Substitutions in a nanobody against a Pseudomonas DUF2513 protein

The target is a DUF2513 domain-containing protein from Pseudomonas.

Target sequence: MKRNTEFAVSLLLLLEQVEDAEGLARHQLKELVGQSKHASSLASEELWDALDYHLRLLESAGFVTITPSPEGMAHDDVELTWDGHDYLDVNRPSESFNLNVKWPS

Starting nanobody, numbered sequentially along the chain: QVKLEESGGGSVQAGGSLRLSCAASGHTLSPPGMGWFRQVPGKEREGVARIIISDGSTWYADSVRDRFTISQDNAKNTVYLQMNSLKLEDTAIYYCLLEYDLGRYGRSHFMVWGQGTQVTVSS

All structures and binding effects here are computed predictions that would need checking by experiment.

The first variant is Ser108Ala, in the nanobody's CDR3 loop. Ser108 rests against target Val18 and hydrogen bonds to the backbone of target Glu19. The substitution is predicted to be tolerated, with no clear gain, so the starting sequence remains the working design. Alanine keeps the Val18 contact and gives up the hydrogen bond, which suggests that this bond is dispensable.

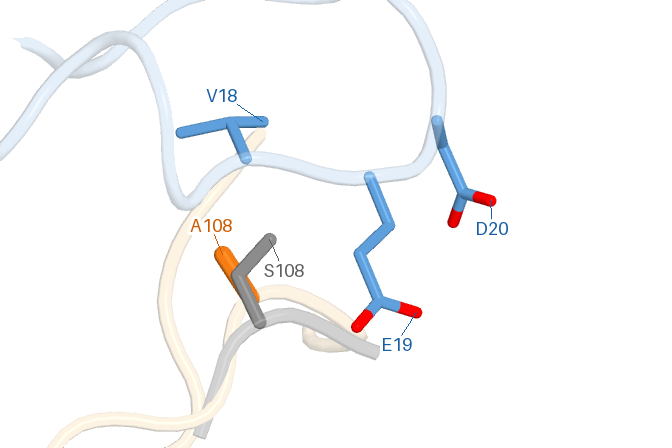
Ser108Ala, with the old side chain in gray, the new one in orange, and target Val18, Glu19 and Asp20 in blue. In every panel, a dashed line is a polar contact in that particular model; only those that persist from model to model count as bonds in the text.

Phe110Trp enlarges a CDR3 ring that sits among target Leu14, Gln17, Leu24, Leu32 and Leu99. This is predicted to be severely damaging, and phenylalanine stays. The variant has no reliable binding pose, probably because the leucine-lined pocket fits a phenyl ring but not the larger indole.

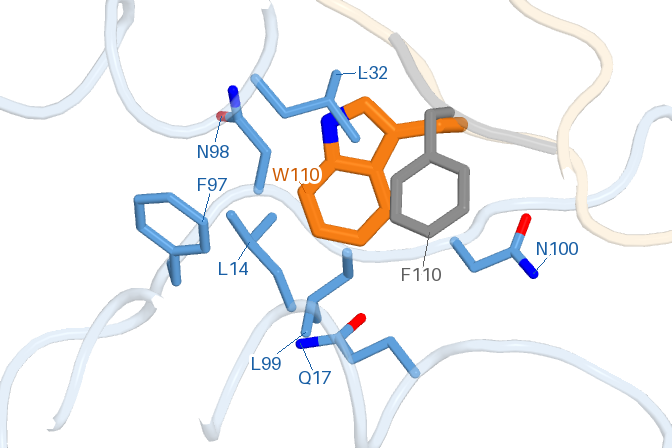
Phe110Trp among target residues including Leu14, Gln17, Leu32 and Leu99.

Tyr100Leu replaces a CDR3 tyrosine that hydrogen bonds to target Glu31. The predicted effect is damaging, so it is not adopted. Leucine makes no consistent contact with the target, and hydrogen bonds from binder Gln1 and Thr28 give way to new ones from Val2 and Met111. It likely lacks the reach and the polar group needed to engage Glu31.

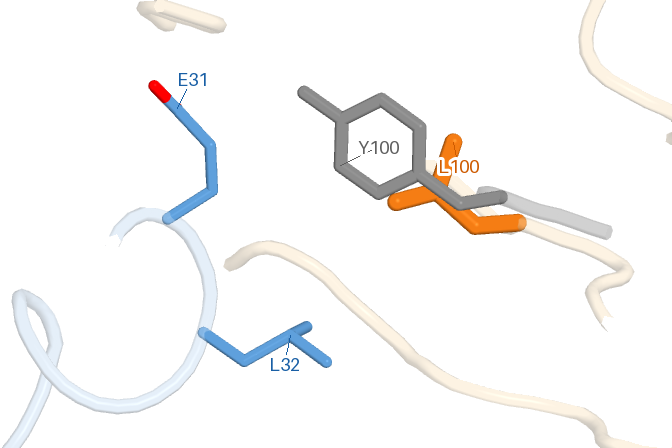
Tyr100Leu beside target Glu31 and Leu32.

Val112Ile adds a carbon at the end of CDR3, where valine lies against target Gln35. Isoleucine is predicted to be tolerated but no better, and valine is kept. The contact with Gln35 persists, and the extra carbon apparently finds nothing more to touch.

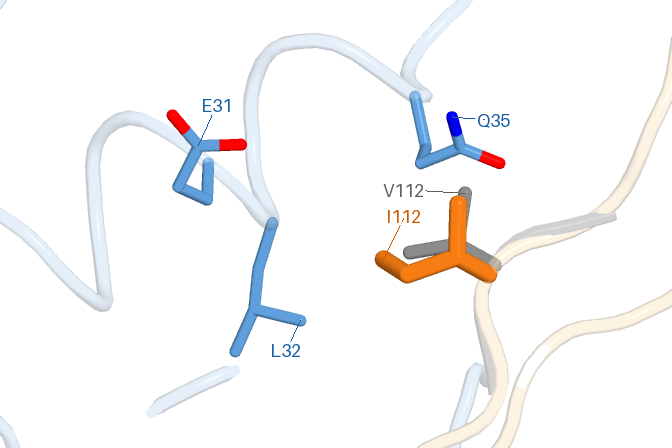
Val112Ile with target Glu31, Leu32 and Gln35.

Leu102Gly removes a CDR3 side chain that contacts target Leu24, Gln28 and Leu32. The substitution is predicted to be advantageous, and this variant becomes the working design. Glycine only grazes Leu24 and Gln28, but binder Tyr100 now settles against target Gln28 and Glu31. Binder Val2 also gains a backbone hydrogen bond to Glu31, while binder Gln1 and Thr28 lose hydrogen bonds. Despite its own contacts, the bulky leucine may have been holding the neighboring tyrosine away from the target helix.

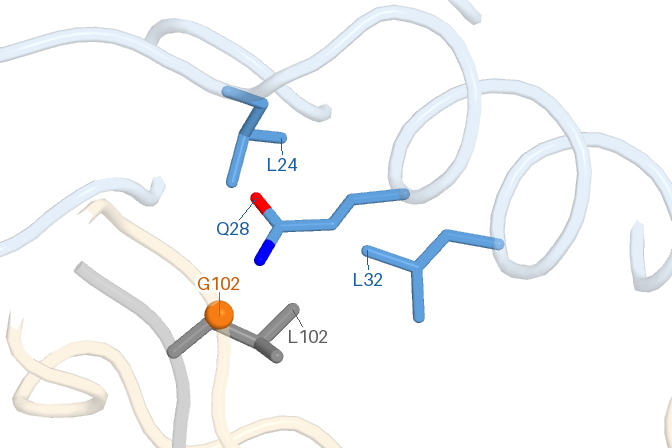
Leu102Gly facing target Leu24, Gln28 and Leu32.

Glu99Met changes the CDR3 glutamate that hydrogen bonds to target Trp103. Methionine is predicted to be strongly damaging and is dropped. No dependable complex emerges. A carboxylate is a good acceptor for the indole NH, so the likely problem is that a greasy side chain cannot replace this polar partner.

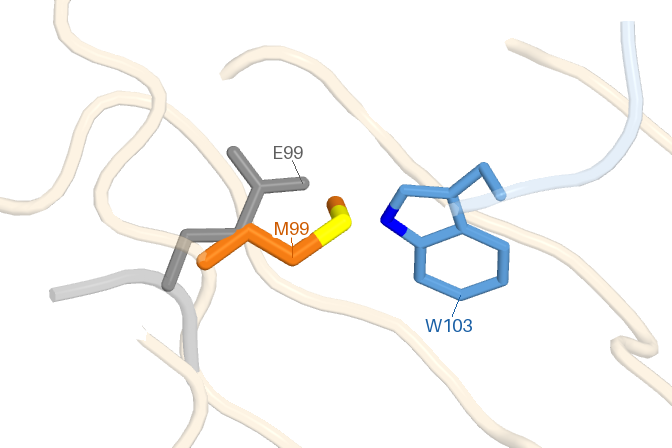
Glu99Met overlaid on the working design's pose, beside target Trp103.

Gly103Gln adds a side chain to a CDR3 residue whose backbone hydrogen bonds to target Gln28. The prediction is that this is highly damaging, so glycine remains. The nanobody can no longer be placed with confidence, perhaps because the loop runs too close to the target to fit a glutamine.

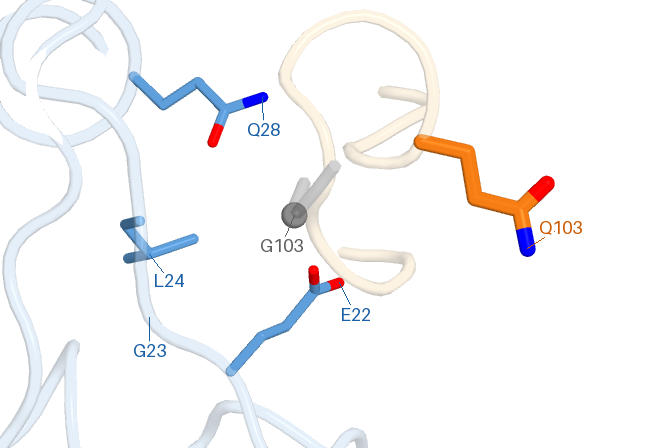
Gly103Gln overlaid on the working design's pose, with target Glu22, Gly23, Leu24 and Gln28.

Gly103Pro puts a rigid ring at the same backbone contact with target Gln28. It too is predicted to be severely damaging, and is discarded with no convincing pose. Proline has no backbone NH and sharply restricts the chain's angles, either of which could disrupt that contact.

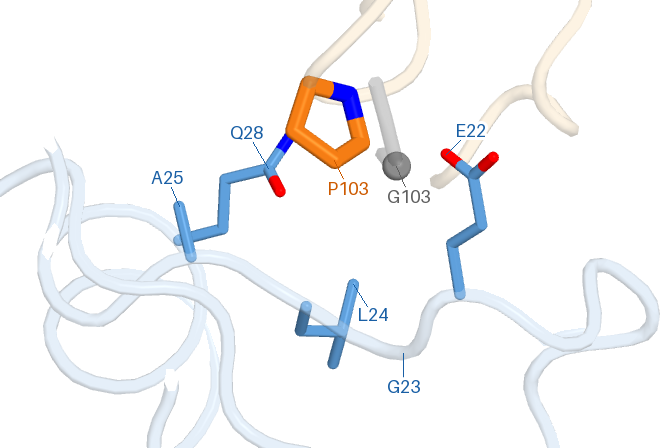
Gly103Pro near target Glu22 through Ala25 and Gln28.

Gly102Ser places a small polar side chain where glycine only brushes target Leu24 and Gln28. The effect is predicted to be strongly damaging, leaving the working design unchanged. With no trustworthy pose, there are no contacts to explain so large an effect. One possibility is that the hydroxyl becomes buried near Leu24 without a hydrogen bonding partner.

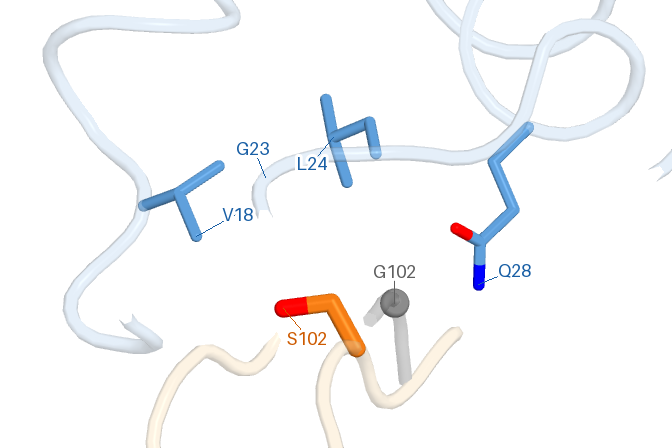
Gly102Ser with target Val18, Gly23, Leu24 and Gln28.

Arg104Ser shortens a CDR3 residue that hydrogen bonds through its backbone to target Glu22. Serine is predicted to be highly damaging, so arginine stays. The binding mode becomes uncertain. Since serine could in principle make the same backbone bond, the loss may lie in arginine's reach and positive charge beside the target's acidic loop.

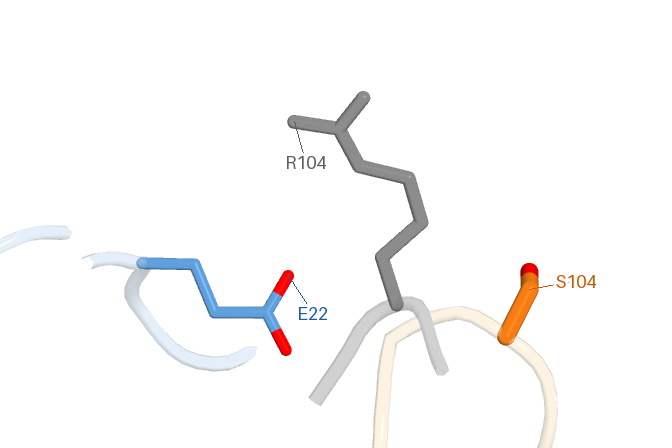
Arg104Ser overlaid on the working design's pose, next to target Glu22.

Gly35Asn alters the end of CDR1, where glycine makes only glancing contact with target Trp103. This variant is predicted to be severely damaging and is set aside. It yields no well-defined complex. Glycine may be useful here for the space it leaves, which lets the target's tryptophan lie against the nanobody.

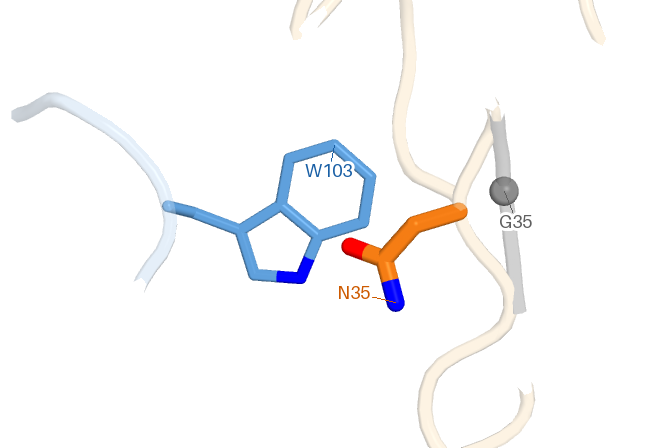
Gly35Asn overlaid on the working design's pose, with target Trp103.

Tyr100Asn puts a short amide in place of the tyrosine, which in the working design lies across target Gln28, Glu31 and Leu32. The predicted result is strongly damaging, and tyrosine is retained. No reliable pose is found. As neither hydrophobic leucine nor polar asparagine serves here, the long, flat aromatic side chain seems to be what suits this helix surface.

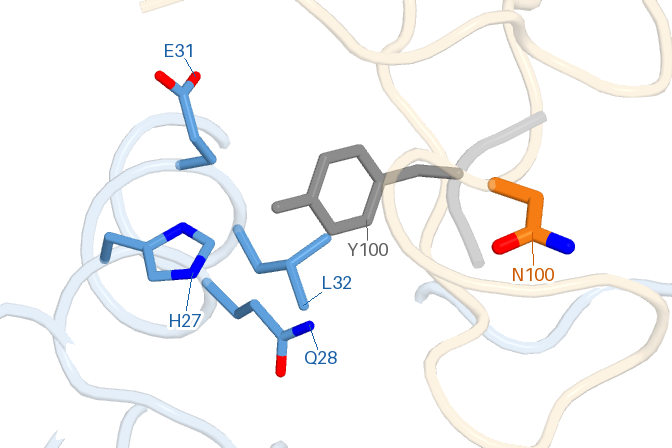
Tyr100Asn overlaid on the working design's pose, with target His27, Gln28, Glu31 and Leu32.

Ser108Lys brings a long, positive side chain to the position touching target Val18 and the Glu19 backbone. Lysine is predicted to be highly damaging and is not carried forward. The pose is left unresolved. Given that alanine is tolerated, the site probably has room only for a small residue, whatever attraction the nearby acidic groups offer.

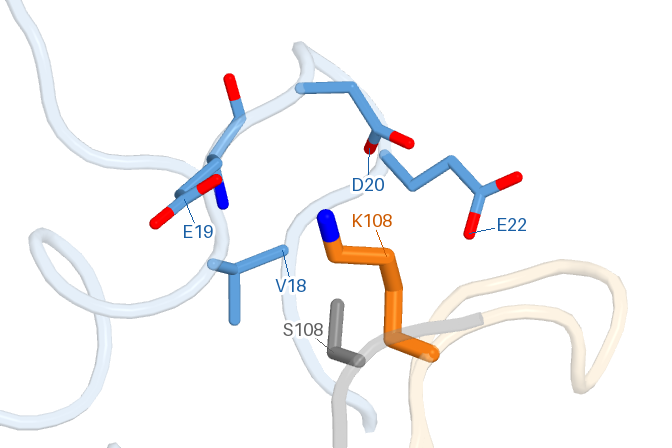
Ser108Lys beside target Val18, Glu19, Asp20 and Glu22.

Gly103Ser gives a small side chain to the glycine whose backbone bonds to target Gln28. It is predicted to be severely damaging, again without a credible pose, and glycine stays. With glutamine, proline and serine all disfavored, the loop likely needs either a backbone shape or a closeness of approach that glycine allows.

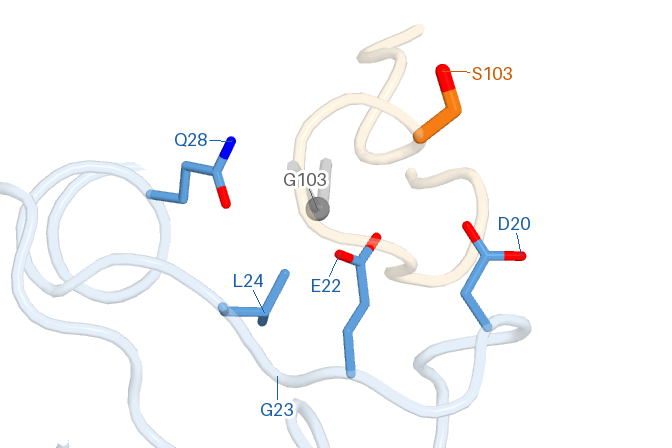
Gly103Ser overlaid on the working design's pose, with target Asp20, Glu22, Gly23, Leu24 and Gln28.

Gly102Ala adds a methyl group where glycine lightly touches target Leu24 and Gln28. Alanine is predicted to be advantageous and enters the working design. It sits against Gln28, and the loop gains polar contacts further along: binder Arg104 forms a salt bridge with target Asp77, and binder Tyr105 and Ser108 hydrogen bond to target Asp20. Binder Met111 loses its contact with target Lys102. A methyl plausibly fills a small gap and steadies the loop, without leucine's bulk or serine's hydroxyl.

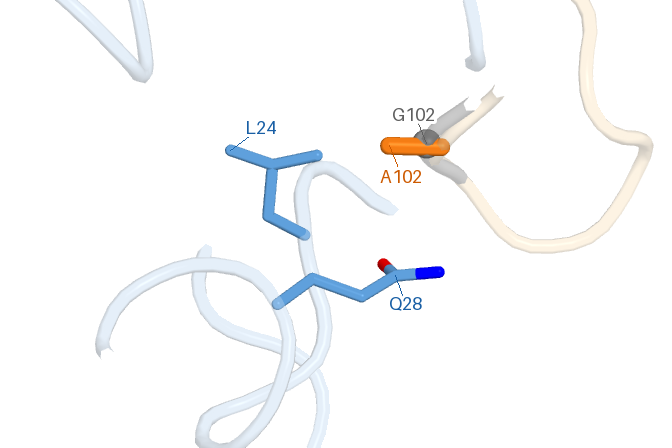
Gly102Ala facing target Leu24 and Gln28.

Leu97Phe introduces an aromatic ring at the base of CDR3, where leucine contacts target Trp103. This is predicted to be damaging, so leucine is kept. Phenylalanine still touches Trp103, but binder Phe110 loses contact with target Leu99. The larger ring may nudge the target segment that carries both Leu99 and Trp103.

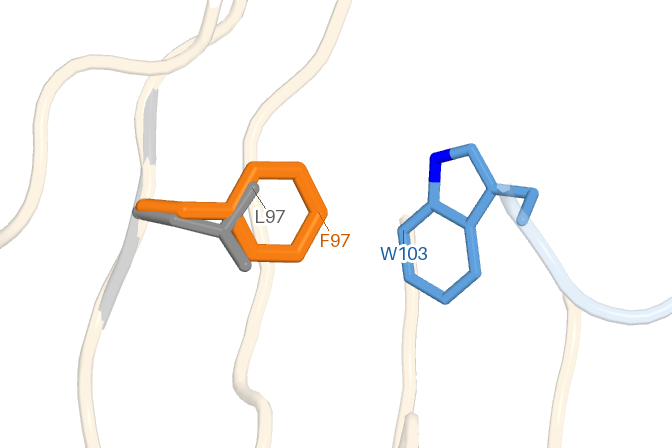
Leu97Phe next to target Trp103.

The best design overall differs from the start only by Leu102Ala, reached by way of glycine. It is predicted to bind better than the starting nanobody, with moderate confidence in the modelled interface.

Final sequence: QVKLEESGGGSVQAGGSLRLSCAASGHTLSPPGMGWFRQVPGKEREGVARIIISDGSTWYADSVRDRFTISQDNAKNTVYLQMNSLKLEDTAIYYCLLEYDAGRYGRSHFMVWGQGTQVTVSS

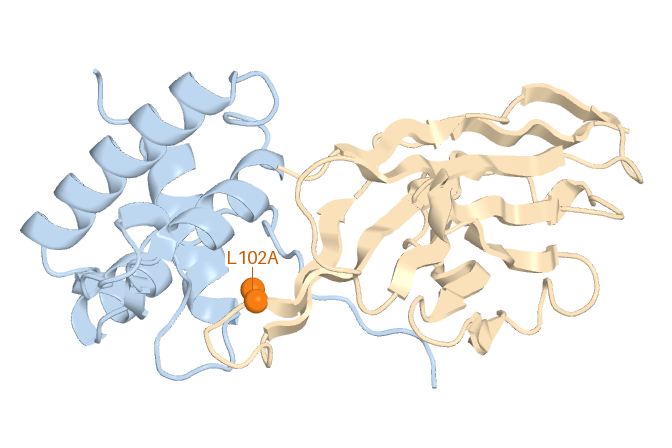
The whole final complex, with the target in pale blue, the nanobody in pale orange and the Leu102Ala side chain as orange spheres.

The predictions favor a binder that fits two hydrophobic features of this target closely. One is the pocket formed by target Leu24, Leu32 and Leu99, which suits binder Phe110 but not tryptophan. The other is target Trp103, held by binder Phe37, Arg50, Trp59, Leu97 and Met111. There the favored arrangement keeps binder Glu99 as a hydrogen bonding partner, glycine at 35, and leucine over phenylalanine at 97. Binder Met111 and Trp113 add backbone hydrogen bonds to target Gln35, and position 112 accepts valine or isoleucine.

Along the target helix bearing Gln28, Glu31 and Leu32, the predictions favor a binder with tyrosine at 100, a small nonpolar residue at 102 (alanine is the best of those tried) and glycine at 103. By the acidic loop, they favor arginine at 104 and serine or alanine at 108. The changes to avoid are added bulk at the apparently tight positions, a hydroxyl at 102, and loss of the Glu99, Tyr100 or Arg104 side chains.